# Design review of a minibinder against a plant TIR domain

Target, a TIR domain-containing protein from a flowering plant (Mesangiospermae): MYRGKDGERELSRSQKPDQLWEVFINHRGIDTKRSVAGLLYDNLTRHELHPFMDVKSMSPGDKLFETIDSAIRNCKVGVAIFSPHYCESEFCLHELATLLESKKKVIPIFVDIKPSELRVMVNGRFGVEELQRFRWALMEAKYIVGLAFDSSNG

Starting binder, 68 residues: MKIKAYDGDYDEDKKIFEIEIEEDDEKEIEKVIDEFLKKYNGSGVINPVDGKPFISFLTLFVKSELKK

Backbone model:
């Protein structure tokens, strides 16, 4: 029983956001911002939930990843929207790995891509450790019950 | 709305079930989601194949997970 003594930090944490991030939306913007991800964001908002989707306000590097990591730690559920260009984005892969490492529930959504088609290609931008981490995250996500959507049928 | 569920990739030889429900029947949608999640752990995929309101289905799925 120590936390009440430091006091204001506990109260500040319980009061700090006027919004709780119930849902973290992990998506590749060029594929899904105007479609699945944006529509989900709007519909969750209409249901009085507080999705997190906007991750572009910061400069590249540690500061941006710290902001992403904080949003993930504060969420209840991550929605990972896999799409054809998803695995080309370090931000997408980092967010997925962080969600899974933080033991958050992840709901996989496969848009115009099958689970078996997800893979991280060697492209010279990722170190060996990062490639292993990202491949692990994709493997973990493939074994979570998810939803599929084929936009060409619809 | 036709809903298909698969064990793994959504290939027809991996289909577990197929059911047709009304697109605006939110309670039936929630029941289908809950029953599938209770039966399957891991590689399953739910595909609302001919449903125009995929976003409504996804929203209900997310809300179902938030209750847990």
């Amino acid at each position: 029983m120590y936390r009440g003594k430091d006091g204001e930090r506990e109260l500040s944490r319980s009061q700090k956001p006027d919004q709780l991030w119930e849902v973290f939306i992990n998506h590749r913007g060029i594929d899904t911002k105007r479609s699945v991800a944006g529509l989900l964001y709007d519909n969750l908002t209409r249901h009085e939930l507080h999705p997190f989707m906007d991750v572009k306000s910061m400069s590249p590097g540690d500061k941006l990843f710290e902001t992403i990591d904080s949003a993930i730690r504060n969420c209840k559920v991550g929605v990972a929207i896999f799409s054809p260009h998803y695995c080309e984005s370090e931000f997408c892969l980092h967010e997925l790995a962080t969600l899974l490492e933080s033991k958050k529930k992840v709901i996989p959504i496969f848009v115009d891509i099958k689970p078996s088609e997800l893979r991280v290609m060697v492209n010279g931008r990722f170190g060996v450790e990062e490639l292993q981490r990202f491949r692990w995250a994709l493997m973990e996500a493939k074994y979570i019950v998810g939803l599929a959507f084929d936009s060409s049928n619809g | 709305m036709k809903i298909k569920a698969y064990d793994g990739d959504y290939d027809e030889d991996k289909k577990i079930f197929e059911i047709e429900i009304e697109e605006d029947d939110e309670k039936e949608i929630e029941k289908v989601i809950d029953e599938f999640l209770k039966k399957y752990n891991g590689s399953g995929v739910i595909n609302p194949v001919d449903g125009k309101p995929f976003i409504s289905f996804l929203t209900l799925f997310v809300k179902s997970e938030l209750k847990k």

Every structure and binding outcome described here was computed, and none was measured.

The site centered on the target strand G146 to F149, which paired with the binder's strand 3. Alongside it, binder helix 2 covered a hydrophobic surface that included target V36, L40, I107, I109 and L147. The binder loop at D9 to D11 met target I113 to S116, and helix 1 rested against target V145. Each variant was compared with the baseline, the best design up to that point.

## Strand 3 and its flanking contacts

I46V shortened a binder residue that lay against target L147 and made backbone hydrogen bonds to target G146 and A148. Predicted binding weakened relative to the baseline. Valine kept all of these contacts, so they did not explain the result.

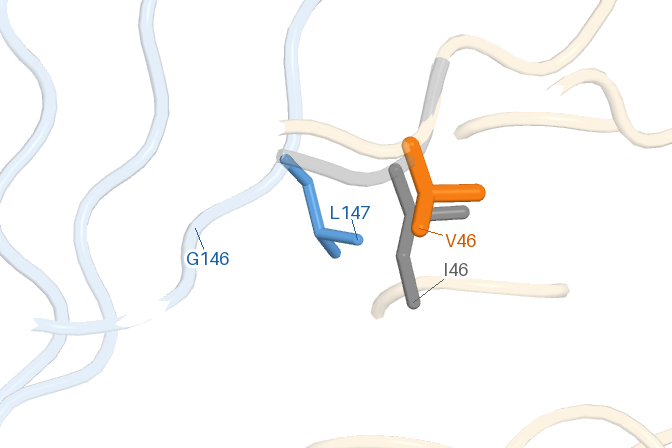
I46V beside target G146 and L147, with the old side chain gray, the new one orange and target residues blue. Throughout, dashed lines are the polar contacts of just the one model drawn; the text goes by what most predictions agree on, which may be fewer bonds.

D9G/I46V/T59V combined that replacement with changes to D9, which touched target K114 and hydrogen-bonded to S116, and T59, which hydrogen-bonded to target N43 and touched H47. The prediction was reduced binding. G9 made no steady contact, V46 lost its backbone bonds, and V59 kept only target H47. Any of the missing hydrogen bonds could have contributed.

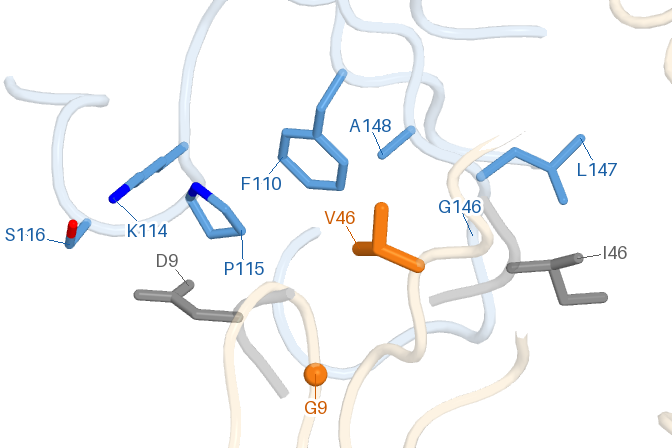
I46V and D9G, with target K114 to S116 and G146 to A148.

F36A/I55M/E65D altered the binder's contacts with target V145 (from F36), V36, L39 and N43 (from I55), and I107 (from E65). It was expected to weaken binding. A36 lost its contact, M55 traded target N43 for L40, and D65 left target I107 for a salt bridge with K105. The new charge pair may not have repaid the lost hydrophobic cover.

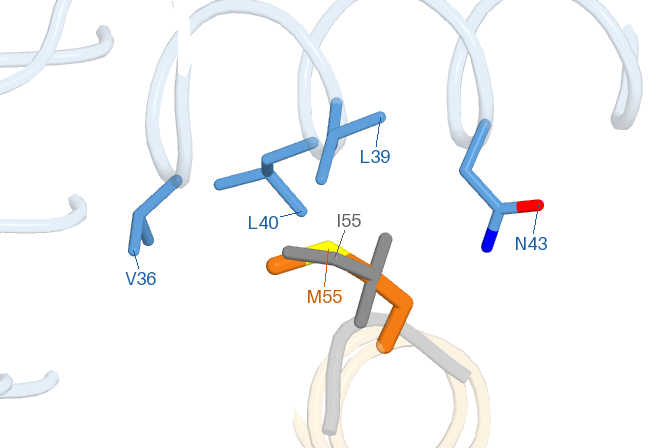
I55M among target V36, L39, L40 and N43.

I46L/K68Q changed the strand residue over target L147 and the terminal lysine, which grazed target K105. As modeled, it appeared to enhance binding, and it became the baseline. L46 preserved the strand contacts, Q68 settled against target K105, and binder Y10 gained target P115 and D150. Neither replacement could be credited alone.

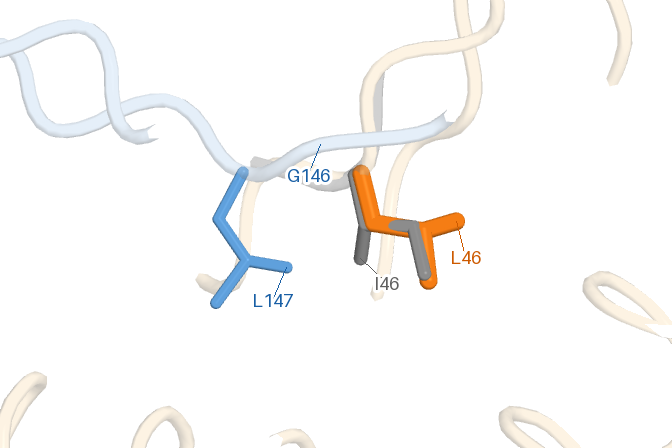
I46L beside target G146 and L147.

L46V shortened the new leucine, which bonded to the target strand and touched L147. The computed call was weaker binding. V46 only brushed target A148 and lost the backbone bonds. Valine had now trailed both isoleucine and leucine, suggesting that a somewhat longer side chain seated this strand better.

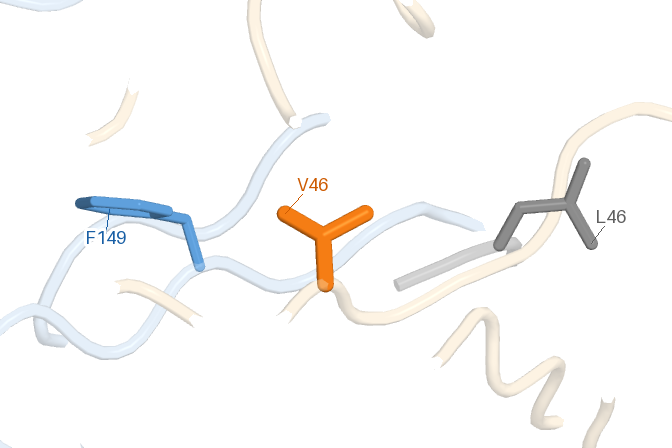
L46V near target F149, with the old binder laid onto the new pose.

D11S removed the binder carboxylate that formed a salt bridge with target K114. Reduced binding was predicted. Serine found no steady partner, and binder Y10 lost target D150. Because the replacement came alone, it gave fairly direct support for the value of the charge pair.

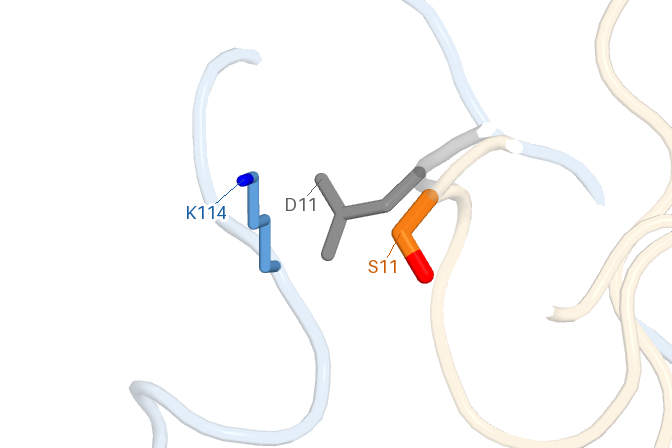
D11S with target K114.

## The target strand around L147 and A148

N47L/P53L/F57M replaced N47, next to target A148; P53, which had no steady contact; and F57, next to target L147. It was expected to improve binding and was carried forward. Each position's partners stayed the same, while binder V62 regained target L44 and binder E65 reached target V77. Leucine may have suited the nonpolar A148 better than asparagine did, but its effect was not isolated.

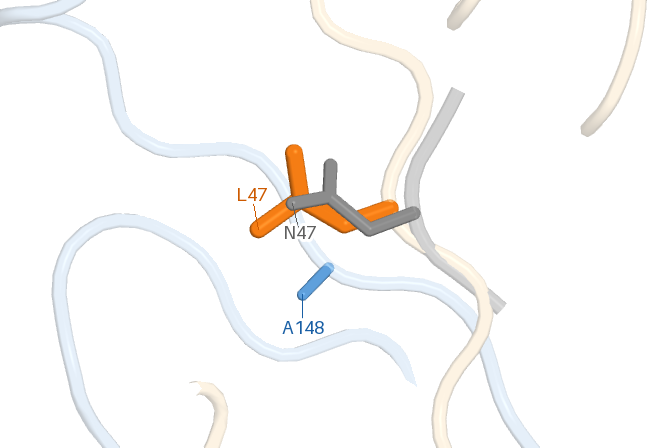
N47L beside target A148.

D9W/F61V replaced the aspartate bonded to target S116 and the ring spanning target I107 and L147. In the model it appeared to impair binding. W9 touched a broad patch, including target F110 and P115, but lacked the S116 bonds, and binder Y10 lost its bond to target I113. V61 reached only target I107. Added bulk seemed a poor substitute for the loop's hydrogen bonds, although the smaller residue at 61 could also have been responsible.

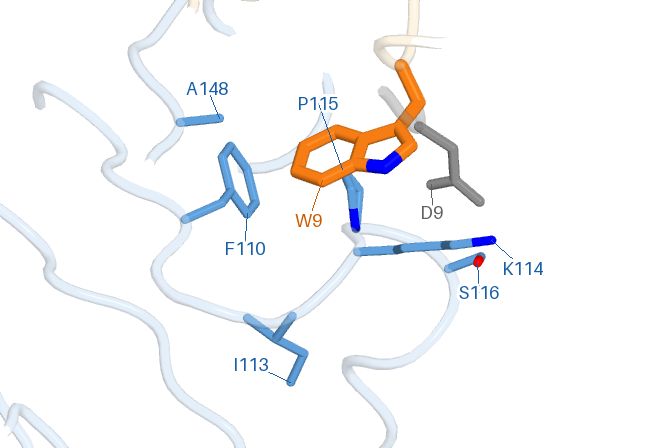
D9W with target F110, I113 to S116 and A148.

G8M/L47I/M57I changed a glycine that grazed target P115 and the residues lying on target A148 and L147. Predicted binding fell below the baseline. M8 engaged target P115 and K142, and I47 kept A148, but I57 nearly lost L147. Binder D11 also lost its salt bridge, a plausible cost given the D11S result.

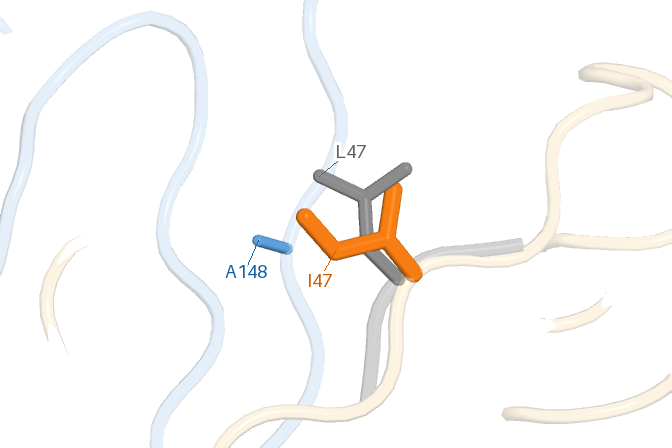
L47I beside target A148.

L47I/P48V/L58A changed L47, on target A148; P48, which skimmed target A148 and F149; and L58, nestled among target L40, I109 and L147. The prediction was reduced binding. The strand pairing slipped by a residue, with I47 now bonding to target G146 and A148, and V48 meeting A148 and D150. A58 scarcely reached its former partners. Either the slip or the vacated hydrophobic space could explain the decline.

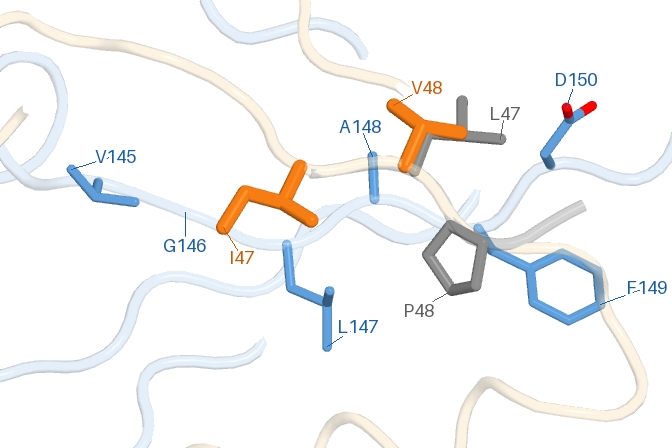
L47I and P48V along target V145 to D150, with the old binder laid onto the new pose.

## Helix 2 and the entry to strand 3

M57S/V62Y/E65A altered binder helix residues touching target L147 (M57), L44 and I107 (V62), and V77, I107 and K105 (E65). It was expected to weaken binding greatly. S57 kept its contact, Y62 traded target I107 for L49, and A65 lost the backbone bond to target K105. Binder V45 and F54 both left target L147, so the bulky tyrosine may have disturbed the wider fit.

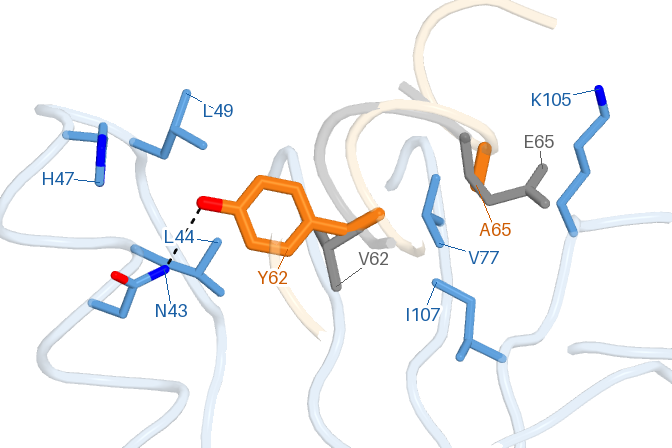
V62Y and E65A with target L44, L49, V77, K105 and I107.

S43G removed a binder loop side chain that only brushed target K142 and Y143. As modeled, it appeared to enhance binding, and it joined the baseline. G43 lightly touched the same residues and target I144, while binder V45 moved from target L147 to G146. These small changes explained little, though glycine's backbone freedom may have eased entry into the strand.

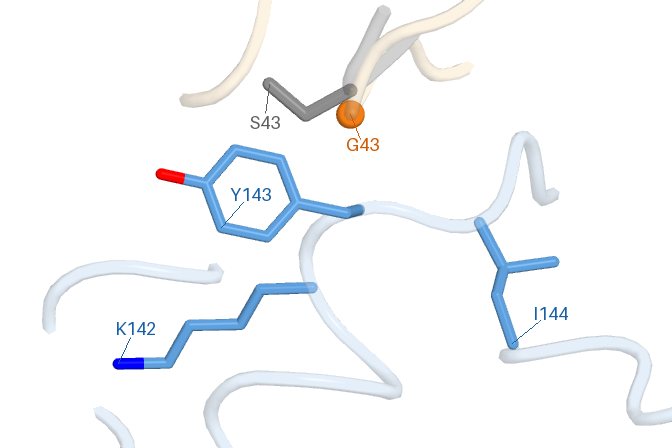
S43G near target K142, Y143 and I144.

V45M/F54I/F61Y changed V45, on target F110, G146 and A148; F54, among target V36, I109, L147 and F149; and F61, over target I107, G146 and L147. The computed call was far weaker binding. M45 exchanged its contacts for a backbone bond to target G146, I54 lost target V36, and Y61 left target G146 and L147 to hydrogen-bond with the V145 backbone. The new bonds apparently could not offset the lost nonpolar fit and the broken bond from binder Y10 to target I113.

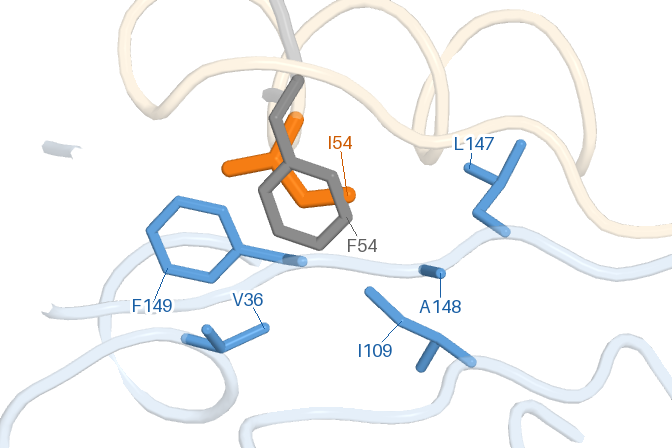
F54I among target V36, I109 and L147 to F149.

G44A/L53P/Q68K added a methyl to the glycine paired with target G146 and reverted L53, which had no steady contact, and Q68, which had a backbone bond to target K105. Reduced binding was predicted. A44 kept the pairing, P53 made no steady contact, K68 lost the bond, and binder M57 left target L147. The reversions may have been the cost, but they were not tested separately.

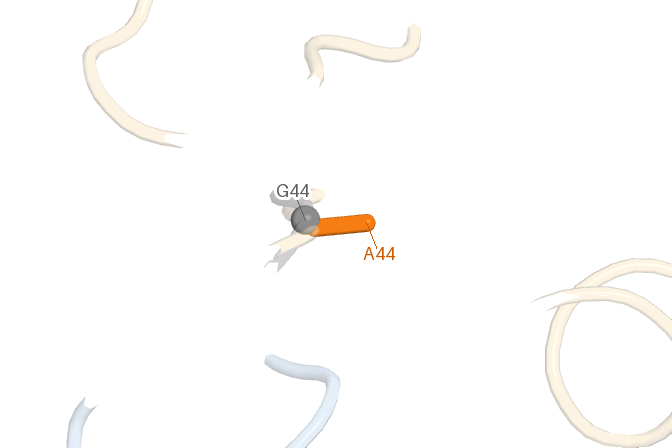
G44A, with no target residue close enough to be drawn.

G44A/T59I/E65M joined the same strand replacement to changes at T59, hydrogen-bonded to target N43, and E65, which lay on target V77 and I107 with a backbone bond to K105. It was expected to improve binding and became the baseline. A44 stayed paired, I59 lay against target N43 and L44, and M65 kept the glutamate's contacts while leaning on target K105. Larger or uncharged side chains plausibly suited this mostly hydrophobic surface, although no single replacement could take the credit.

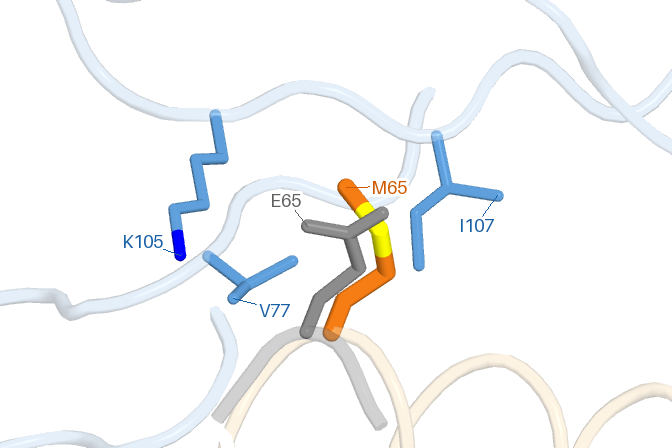
E65M with target V77, K105 and I107.

## The hydrophobic center and its rim

L46W/L58D/M65V replaced L46, paired with the target strand; L58, among target L40, I109 and L147; and M65, on target V77, K105 and I107. In the model it appeared to impair binding severely. The pose shifted, with W46 spreading toward target F110 and P115 and altering the strand bonds. D58 made only glancing contact, and V65 kept just target I107. An oversized strand residue and a charge facing hydrophobic residues were both likely liabilities.

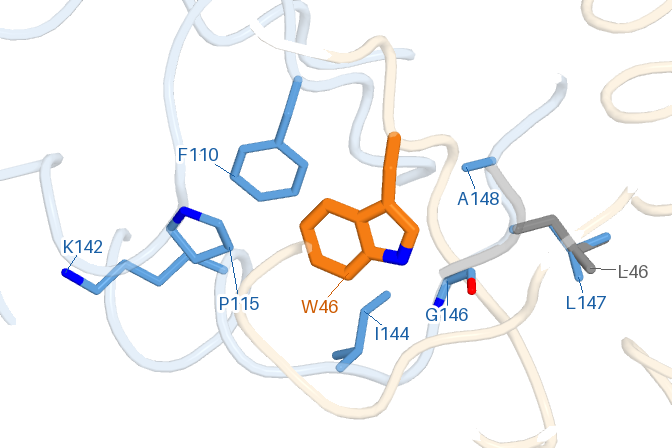
L46W with target F110, P115 and G146 to A148, with the old binder laid onto the new pose.

L37I/Y40L/I55V changed L37, on target V145; Y40, which grazed the same residue; and I55, on target L39. Predicted binding weakened relative to the baseline. Binder I37 and L40 only skimmed target V145, and V55 left target L39 for faint contact with N43. Thinner hydrophobic cover at the rim was the likely cause.

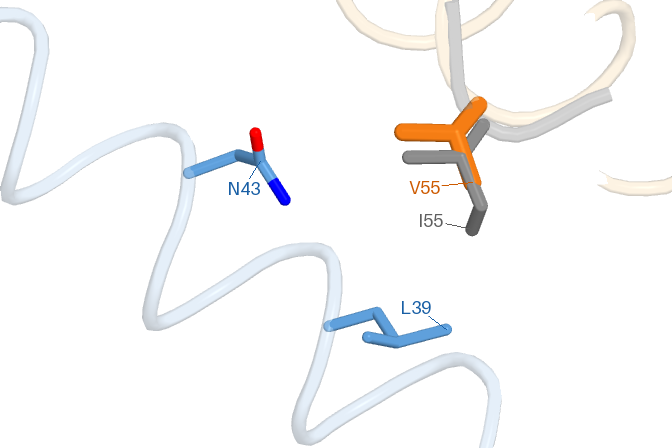
I55V near target L39 and N43.

## The whole interface

The best design carried S43G/G44A/I46L/N47L/P53L/F57M/T59I/E65M/K68Q. It was predicted to bind far better than the start, with a confidently modeled interface.

Final binder: MKIKAYDGDYDEDKKIFEIEIEEDDEKEIEKVIDEFLKKYNGGAVLLPVDGKLFISMLILFVKSMLKQ

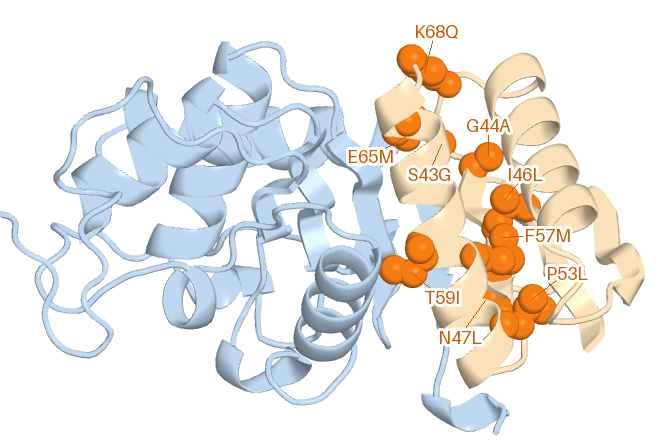
The final complex, with the target pale blue, the binder pale orange and side chains that differ from the start as orange spheres.

The predictions favored a binder strand paired with target G146 and A148, with glycine at binder position 43, a small residue at 44, and leucines at 46 and 47. In the loop, they favored keeping D9 for target S116, Y10 for the target I113 backbone, and a negative charge at 11 for target K114.

On helix 2, the favored designs had phenylalanines at 54 and 61, leucine at 58, a compact valine at 62, and nonpolar side chains at 55, 59 and 65. Helix 1 kept F36 and L37 over target V145. These helix preferences came from combined replacements and were less certain position by position.

The predictions argued most directly against valine at 46 and against removing the charge at 11. Combined variants also cautioned against bulky aromatics at 9, 46 or 62, against shrinking 54, 58 or 61, and against placing a charge at 58.